# Side-chain choices in a minibinder for the AHSA1-like N-terminal domain

The target is the Activator of Hsp90 ATPase AHSA1-like N-terminal domain-containing protein from Saccharomycetales.

Target sequence: MATVHNPNNWHWVEKNCVPWAKEYFDENLYKVSVPSGEYKISVKSINSVSGDCDVTQRKGKVKCLFELKVEFVVIVINSEQEEEEVTIVLPEFEHDYDESDFNFEVRTSKLPCKTAVRKQFLPLAVKEVFLKFQPDLIATHEVGMKHNTD

Starting binder: SVSLKEKKEVIKEYFKAFEWFLLDIAEEAVKMGYSKKEARDLYRKYKDKVREILKTKYLKASYKTKKDLKKDLEIFLNEELNKFKEIIAAGQ

A model of the two together, with the target as the first chain:
């Protein structure tokens, strides 16, 4: 079994990667946009990235556990150049998520803006940023982690 | 006796370690023939079951020392890891 060396070793050495996660979203989330069409959508700001994000090395492999909350703001601009700020909250983002698990709250009273964010912006954000987060977290840390004693 | 805050801290530490072991078992399940979705769904279901037991039983229990709590958690969590391994093996 993967647990073989020391089934009673409940003390793991982990690296706190929340700062890495914040930098990751700062680097990548702003790159997601809907640059043309009836609505243009871009990221205005990231309000918070919070929770737990840890990596460890076990049996020669880097593994991660994370449970993050991400809140950010997009600007939706319509054909008349009217702007709407839309707050997007991902209340829970965990290391075992696939495409079907993302449940974003999209906070605006303007239904056309909410629809544009949900149908046009969020699928891009999931594909280009959120689904790549875990593999990129692991790849970045593969050379820096030492196997801990069991 | 162990305070509520101290119990929460110890339980969080041990549950995180449990999550790491449970993830290892789920990854081995994929190598044994489970689809990634099947292994993930079993992992989540079992993780959530154990989290609820920790919250409803162990967090509410009284302990004289942290060592007593740790011993109870180790016994319980090792048993649950073995049960999960059995569930994975039985589904093959």
């Amino acid at each position: 079994m993967a647990t073989v060396h020391n089934p009673n070793n409940w003390h793991w050495v982990e690296k706190n990667c929340v700062p890495w996660a914040k930098e990751y979203f700062d680097e990548n989330l702003y790159k997601v946009s809907v640059p043309s069409g009836e609505y243009k959508i871009s990221v205005k700001s990231i309000n918070s990235v919070s929770g737990d994000c840890d990596v460890t090395q076990r049996k020669g492999k880097v593994k991660c556990l994370f449970e993050l909350k991400v809140e950010f703001v997009v600007i939706v601009i319509n054909s008349e150049q009217e702007e709407e700020e839309v707050t997007i909250v991902l209340p829970e983002f965990e290391h075992d998520y696939d495409e079907s698990d993302f449940n974003f709250e999209v906070r605006t009273s303007k239904l056309p803006c909410k629809t544009a964010v949900r149908k046009q912006f969020l699928p891009l954000a999931v594909k280009e940023v959120f689904l790549k987060f875990q593999p990129d977290l692991i790849a970045t840390h593969e050379v820096g982690m030492k196997h801990n004693t069991d | 006796s162990v305070s509520l805050k101290e119990k929460k801290e110890v339980i969080k530490e041990y549950f995180k370690a449990f999550e790491w072991f449970l993830l290892d078992i789920a990854e081995e399940a994929v190598k044994m023939g489970y689809s990634k979705k099947e292994a993930r769904d079993l992992y989540r279901k079992y993780k959530d079951k154990v989290r609820e037991i920790l919250k409803t039983k162990y967090l509410k229990a009284s302990y004289k020392t942290k060592k007593d709590l740790k011993k109870d958690l180790e016994i319980f969590l090792n048993e649950e890891l073995n049960k999960f391994k059995e569930i994975i093996a039985a589904g093959q």

None of these binders was made or assayed, so every structure and binding effect below is a prediction.

## Around target W10 and R58

Assuming the binder acquires E74G, the complex is predicted to be about as stable as before. Binder E74, on helix 3, rests against target W10, while glycine keeps no steady contact. That touch seems to contribute little, and the starting sequence remains the best design so far.

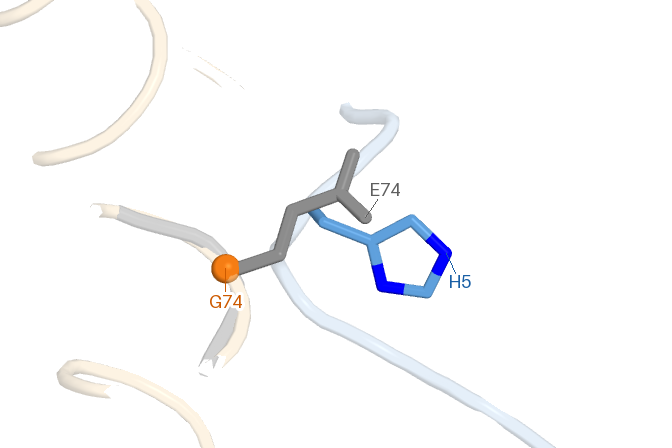
E74G near target H5, with the old binder overlaid on the new pose, the old side chain in gray, the new residue in orange and the target in blue. The close-ups each come from a single predicted structure, whose polar contacts are dashed; the description keeps to bonds found in a majority of the models.

D24W likely makes the binder neither tighter nor looser in the model. On helix 1, binder D24 forms salt bridges with target R58 and K63. Tryptophan gives these up to lie against target W12 and R58. The added packing may offset the lost charge pairing, and D24 stays.

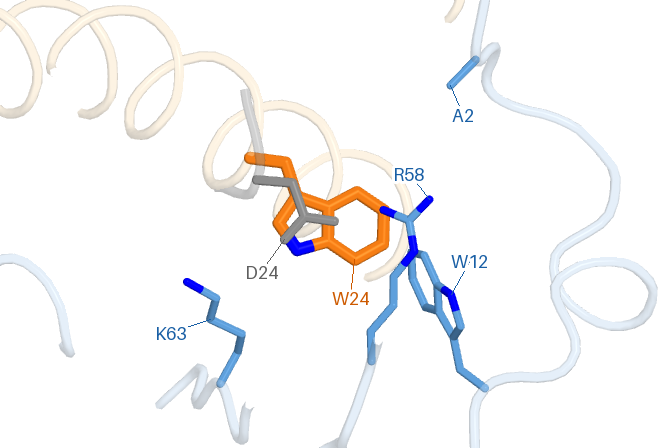
D24W with target A2, W12, R58 and K63.

L77M leaves the binder's predicted hold on the target about as it was. The helix 3 leucine touches target W10, whereas the more flexible methionine finds no lasting partner. This contact also looks dispensable in the starting pose, and the mutation is set aside.

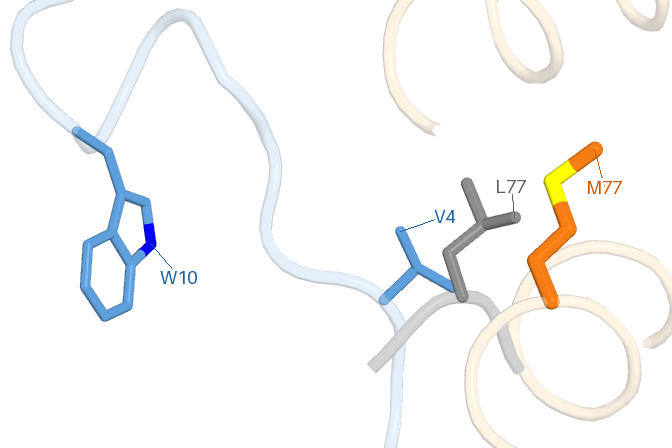
L77M with target V4 and W10.

## The charged patches and the N-terminal loop

Probably, K12Q+E27Q leaves the binder holding the target just as tightly, according to the prediction. Binder K12 loses its salt bridge to target D52, and position 27 goes from pairing with target K63 to only grazing it. Helix 2 contacts rearrange too: binder R44 trades its bridge to target D96 for one to E94, and binder R40 gains a hydrogen bond to the target D96 backbone. These shifts may compensate. Neither mutation is kept.

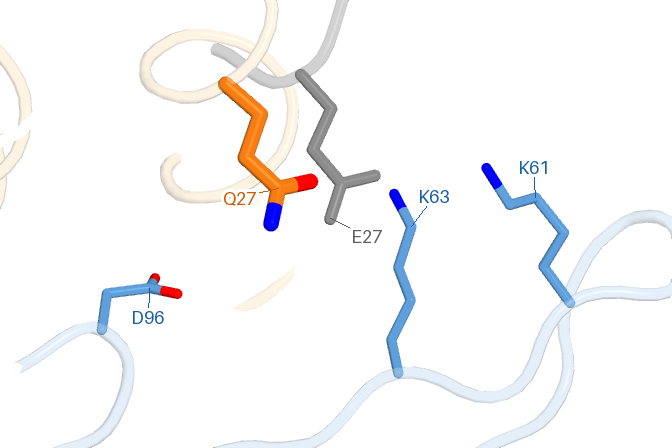
E27Q with target K61, K63 and D96.

Where L81F is made, predicted affinity is preserved. Binder L81 touches target W10, while the larger phenylalanine meets target V4 instead. Exchanging one hydrophobic contact for another appears to be an even trade, so leucine stays.

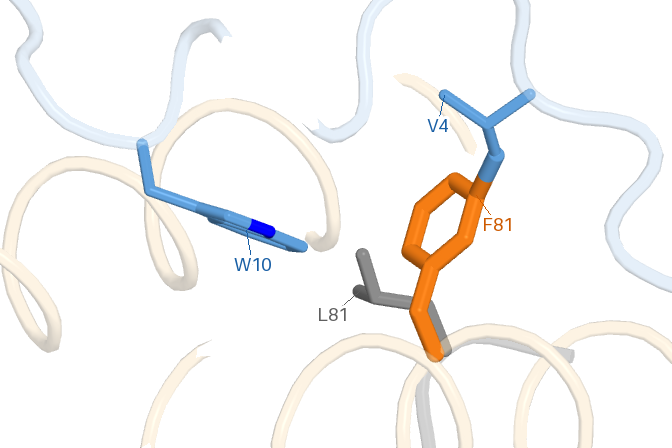
L81F with target V4 and W10.

Assuming the binder takes on R44H, the modelled complex is about as stable as before. Binder R44 bridges to target D96 and D101 and hydrogen-bonds to the D96 backbone. The shorter, mostly neutral histidine instead touches and hydrogen-bonds to target E94. A new bridge from binder R51 to target E67 may help cover the loss. The mutation is not carried forward.

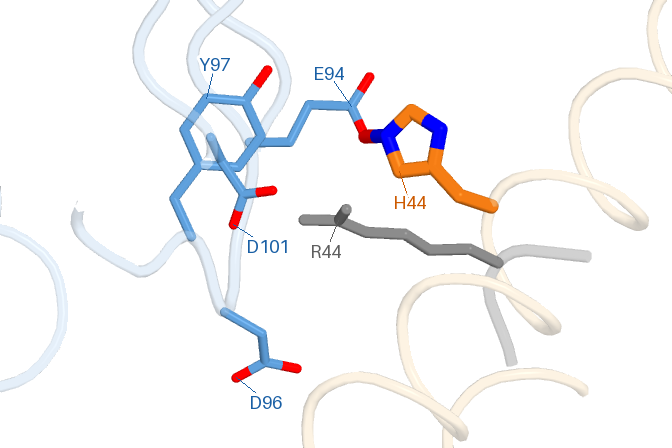
R44H with target E94, D96, Y97 and D101.

K47S is expected to make the binder neither tighter nor looser than the best design so far. Binder K47 pairs with target E94 and D96, and serine reaches neither. Binder R44 also loses its bridge to target D96. Exposed salt bridges often gain little over contact with water, which could explain the tolerance. The starting sequence still stands.

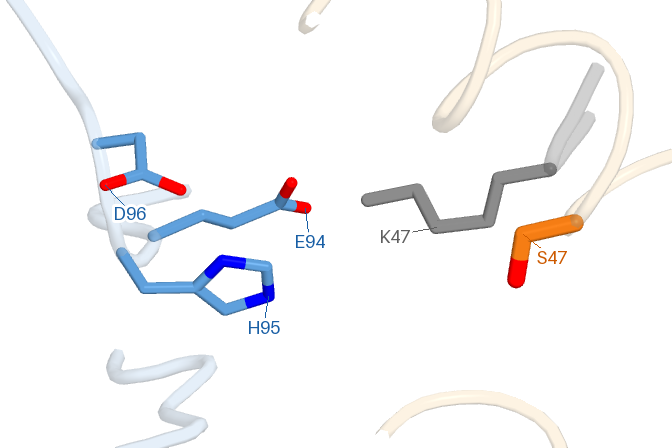
K47S with target E94, H95 and D96.

Y14F leaves the computed grip on the target essentially unchanged. Either ring at binder position 14 sits against target W10, suggesting that the hydroxyl adds little in this pose. Tyrosine is retained.

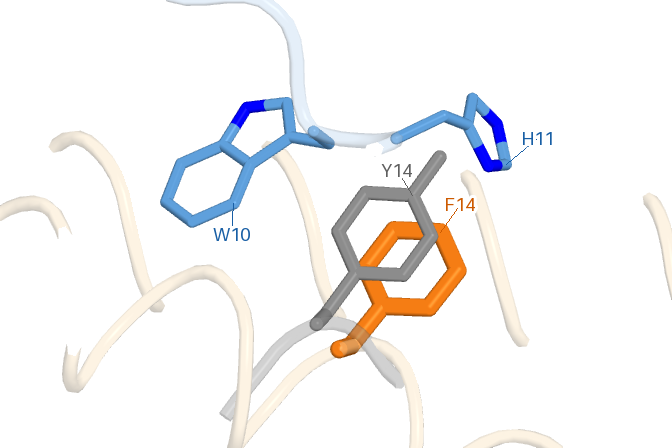
Y14F with target W10 and H11.

Probably, A17I+F21L has the binder gripping the target more tightly, as modelled. Binder A17 touches only target W10, whereas isoleucine also reaches V4 and P7. At binder position 21, phenylalanine lies against target W10, W12 and R58, while leucine meets A2, T3, V4 and W10. The pose shifts, bringing binder Y14 against target V4 and H5, and binder E13 against target P7.

The branched aliphatic side chains seem to give the target's N-terminal loop a better surface to settle on, although neither mutation can be credited alone. Both go into the new best design so far.

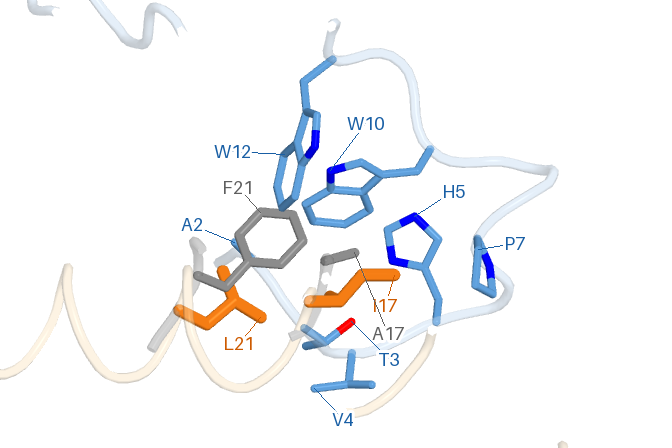
A17I+F21L with target A2, T3, V4, H5, P7, W10 and W12.

## The acidic loop around target E94

Where D48N is added, predicted affinity climbs. Binder D48, on helix 2, puts a negative charge close to target E94. Asparagine is similar in size but neutral, and makes no steady target contact, so the benefit plausibly comes from relieving repulsion. Nearby, binder R44 settles against target Y97 and D101 while losing its hydrogen bond to the target D96 backbone. D48N joins A17I+F21L in the best design so far.

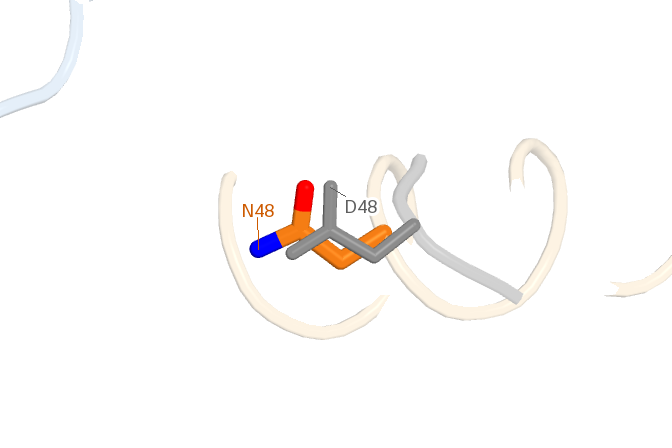
D48N, with no target residue close enough to be drawn.

Assuming that design acquires K16R+Y43I, the complex is predicted to be less stable. Binder K16 bridges to both target E14 and D54, but arginine keeps only D54. Binder Y43 hydrogen-bonds to target H95 and leans on H95 and D96, all of which isoleucine gives up. Either loss could be responsible, since the mutations come together. Both are dropped.

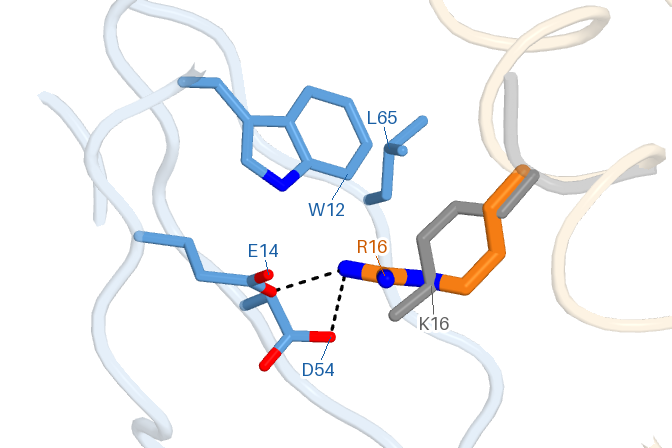
K16R with target W12, E14, D54 and L65.

## The target's sheet and the adjoining loop

W20G likely makes for a looser binder than the best design so far, by the prediction. Binder W20 spreads across target E14, T56, K63, C64 and L65 and hydrogen-bonds to E14. Glycine only brushes target W12, R58 and L65. The pose also shifts, with binder Y14 leaving target V4 and H5 for W10. Losing the broad indole surface is a plausible cause, and glycine may also destabilize helix 1. Tryptophan stays.

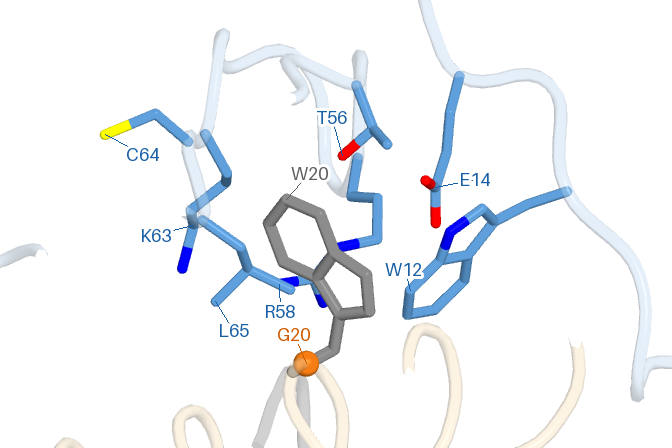
W20G with target W12, E14, T56, R58, K63, C64 and L65.

L77W leaves the binder's predicted hold looser. In the current pose, binder L77 rests on target V4. Tryptophan merely skims target N8, and binder Y14 loses touch with target V4, H5 and N6. Methionine is tolerated here in the starting pose, so the trouble may be a bulky ring displacing the loop rather than a strict need for leucine. The variant is set aside.

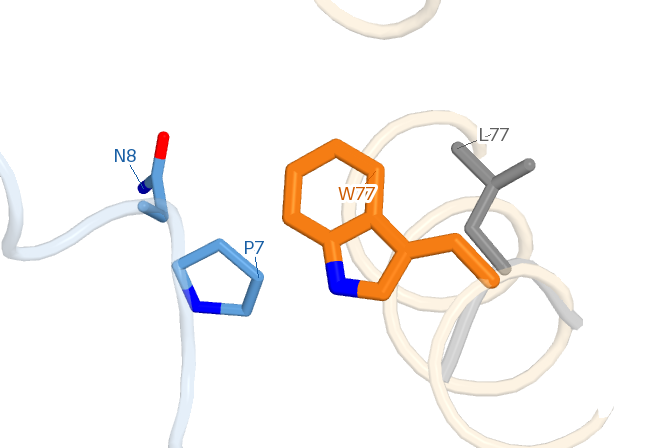
L77W with target P7 and N8, the old binder overlaid on the new pose.

Probably, W20F leaves the binder attached far less tightly, going by the model. Phenylalanine still meets target T56, K63, C64 and L65, but loses both the packing and the hydrogen bond with target E14. Farther away, binder E13, Y14 and K37 lose contact with target P7, N6 and D98, respectively. Together with W20G, this suggests that the indole suits the site in a way a simple aromatic ring does not. The contacts do not explain why phenylalanine costs more than glycine. W20 is again retained.

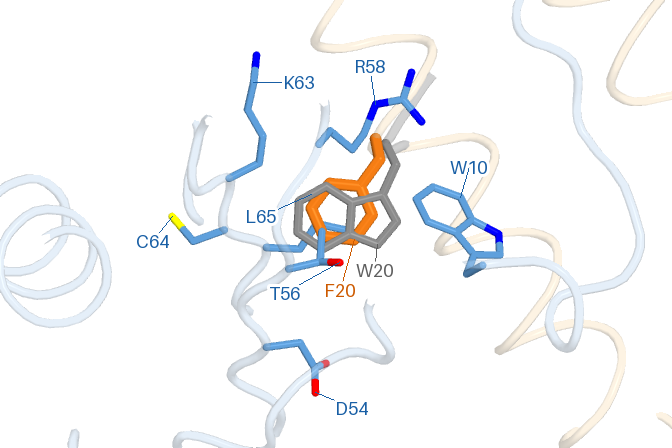
W20F with target W10, D54, T56, R58, K63, C64 and L65.

Where E19R is made, computed affinity climbs. Binder E19 touches target L65 but sits near the like charge of target E94. Arginine keeps the L65 contact, lies along target E67 and forms salt bridges with target D52 and E67. Reversing the charge appears to turn repulsion into attraction while preserving the packing. Binder K12 gives up its own bridge to target D52, and binder L23 gains contact with target H95. The mutation is kept.

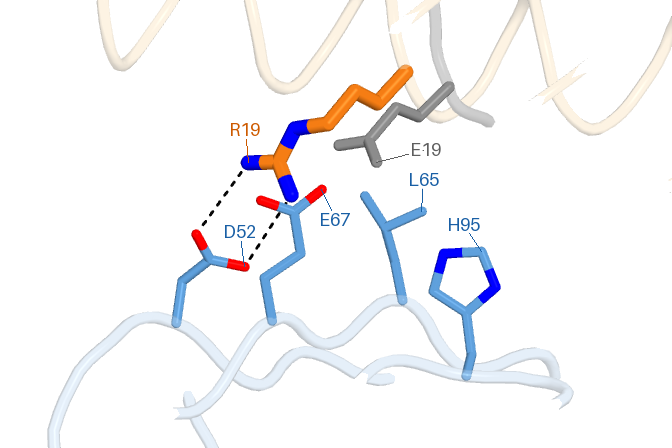
E19R with target D52, L65, E67 and H95.

## The whole interface

The best design overall carries A17I+E19R+F21L+D48N. It is predicted to bind far better than the start, with a confidently modelled interface.

Final binder: SVSLKEKKEVIKEYFKIFRWLLLDIAEEAVKMGYSKKEARDLYRKYKNKVREILKTKYLKASYKTKKDLKKDLEIFLNEELNKFKEIIAAGQ

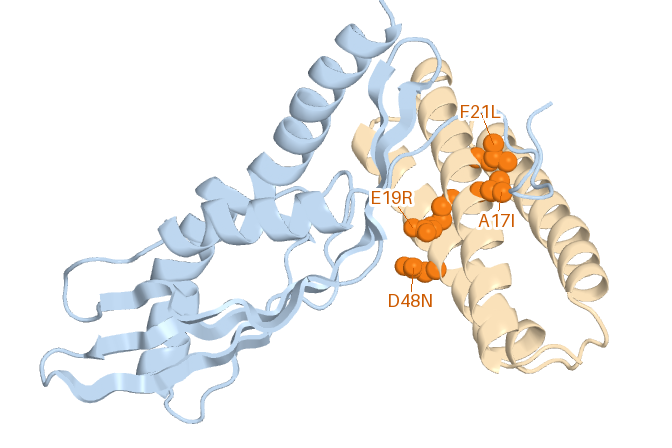
The final complex, with the target in pale blue, the binder in pale orange and the side chains that differ from the start as orange spheres.

The predictions favor a binder whose helix 1 sets W20 against the target's sheet around T56 and K63 to L65. Beside it, they prefer the aliphatic pair I17 and L21, which joins binder Y14 and L77 in cradling the target's N-terminal loop around V4.

Toward the target's acidic residues, they favor a long, positive side chain at binder position 19 and a neutral one at 48. Binder K16 and Y43 are best kept, though their separate contributions are unknown. The salt bridges from binder positions 12, 24, 27, 44 and 47 look more negotiable, at least in the starting pose.

The predictions argue against glycine or phenylalanine at binder position 20, a bulky tryptophan at 77, and negative charges at 19 or 48 near target E94.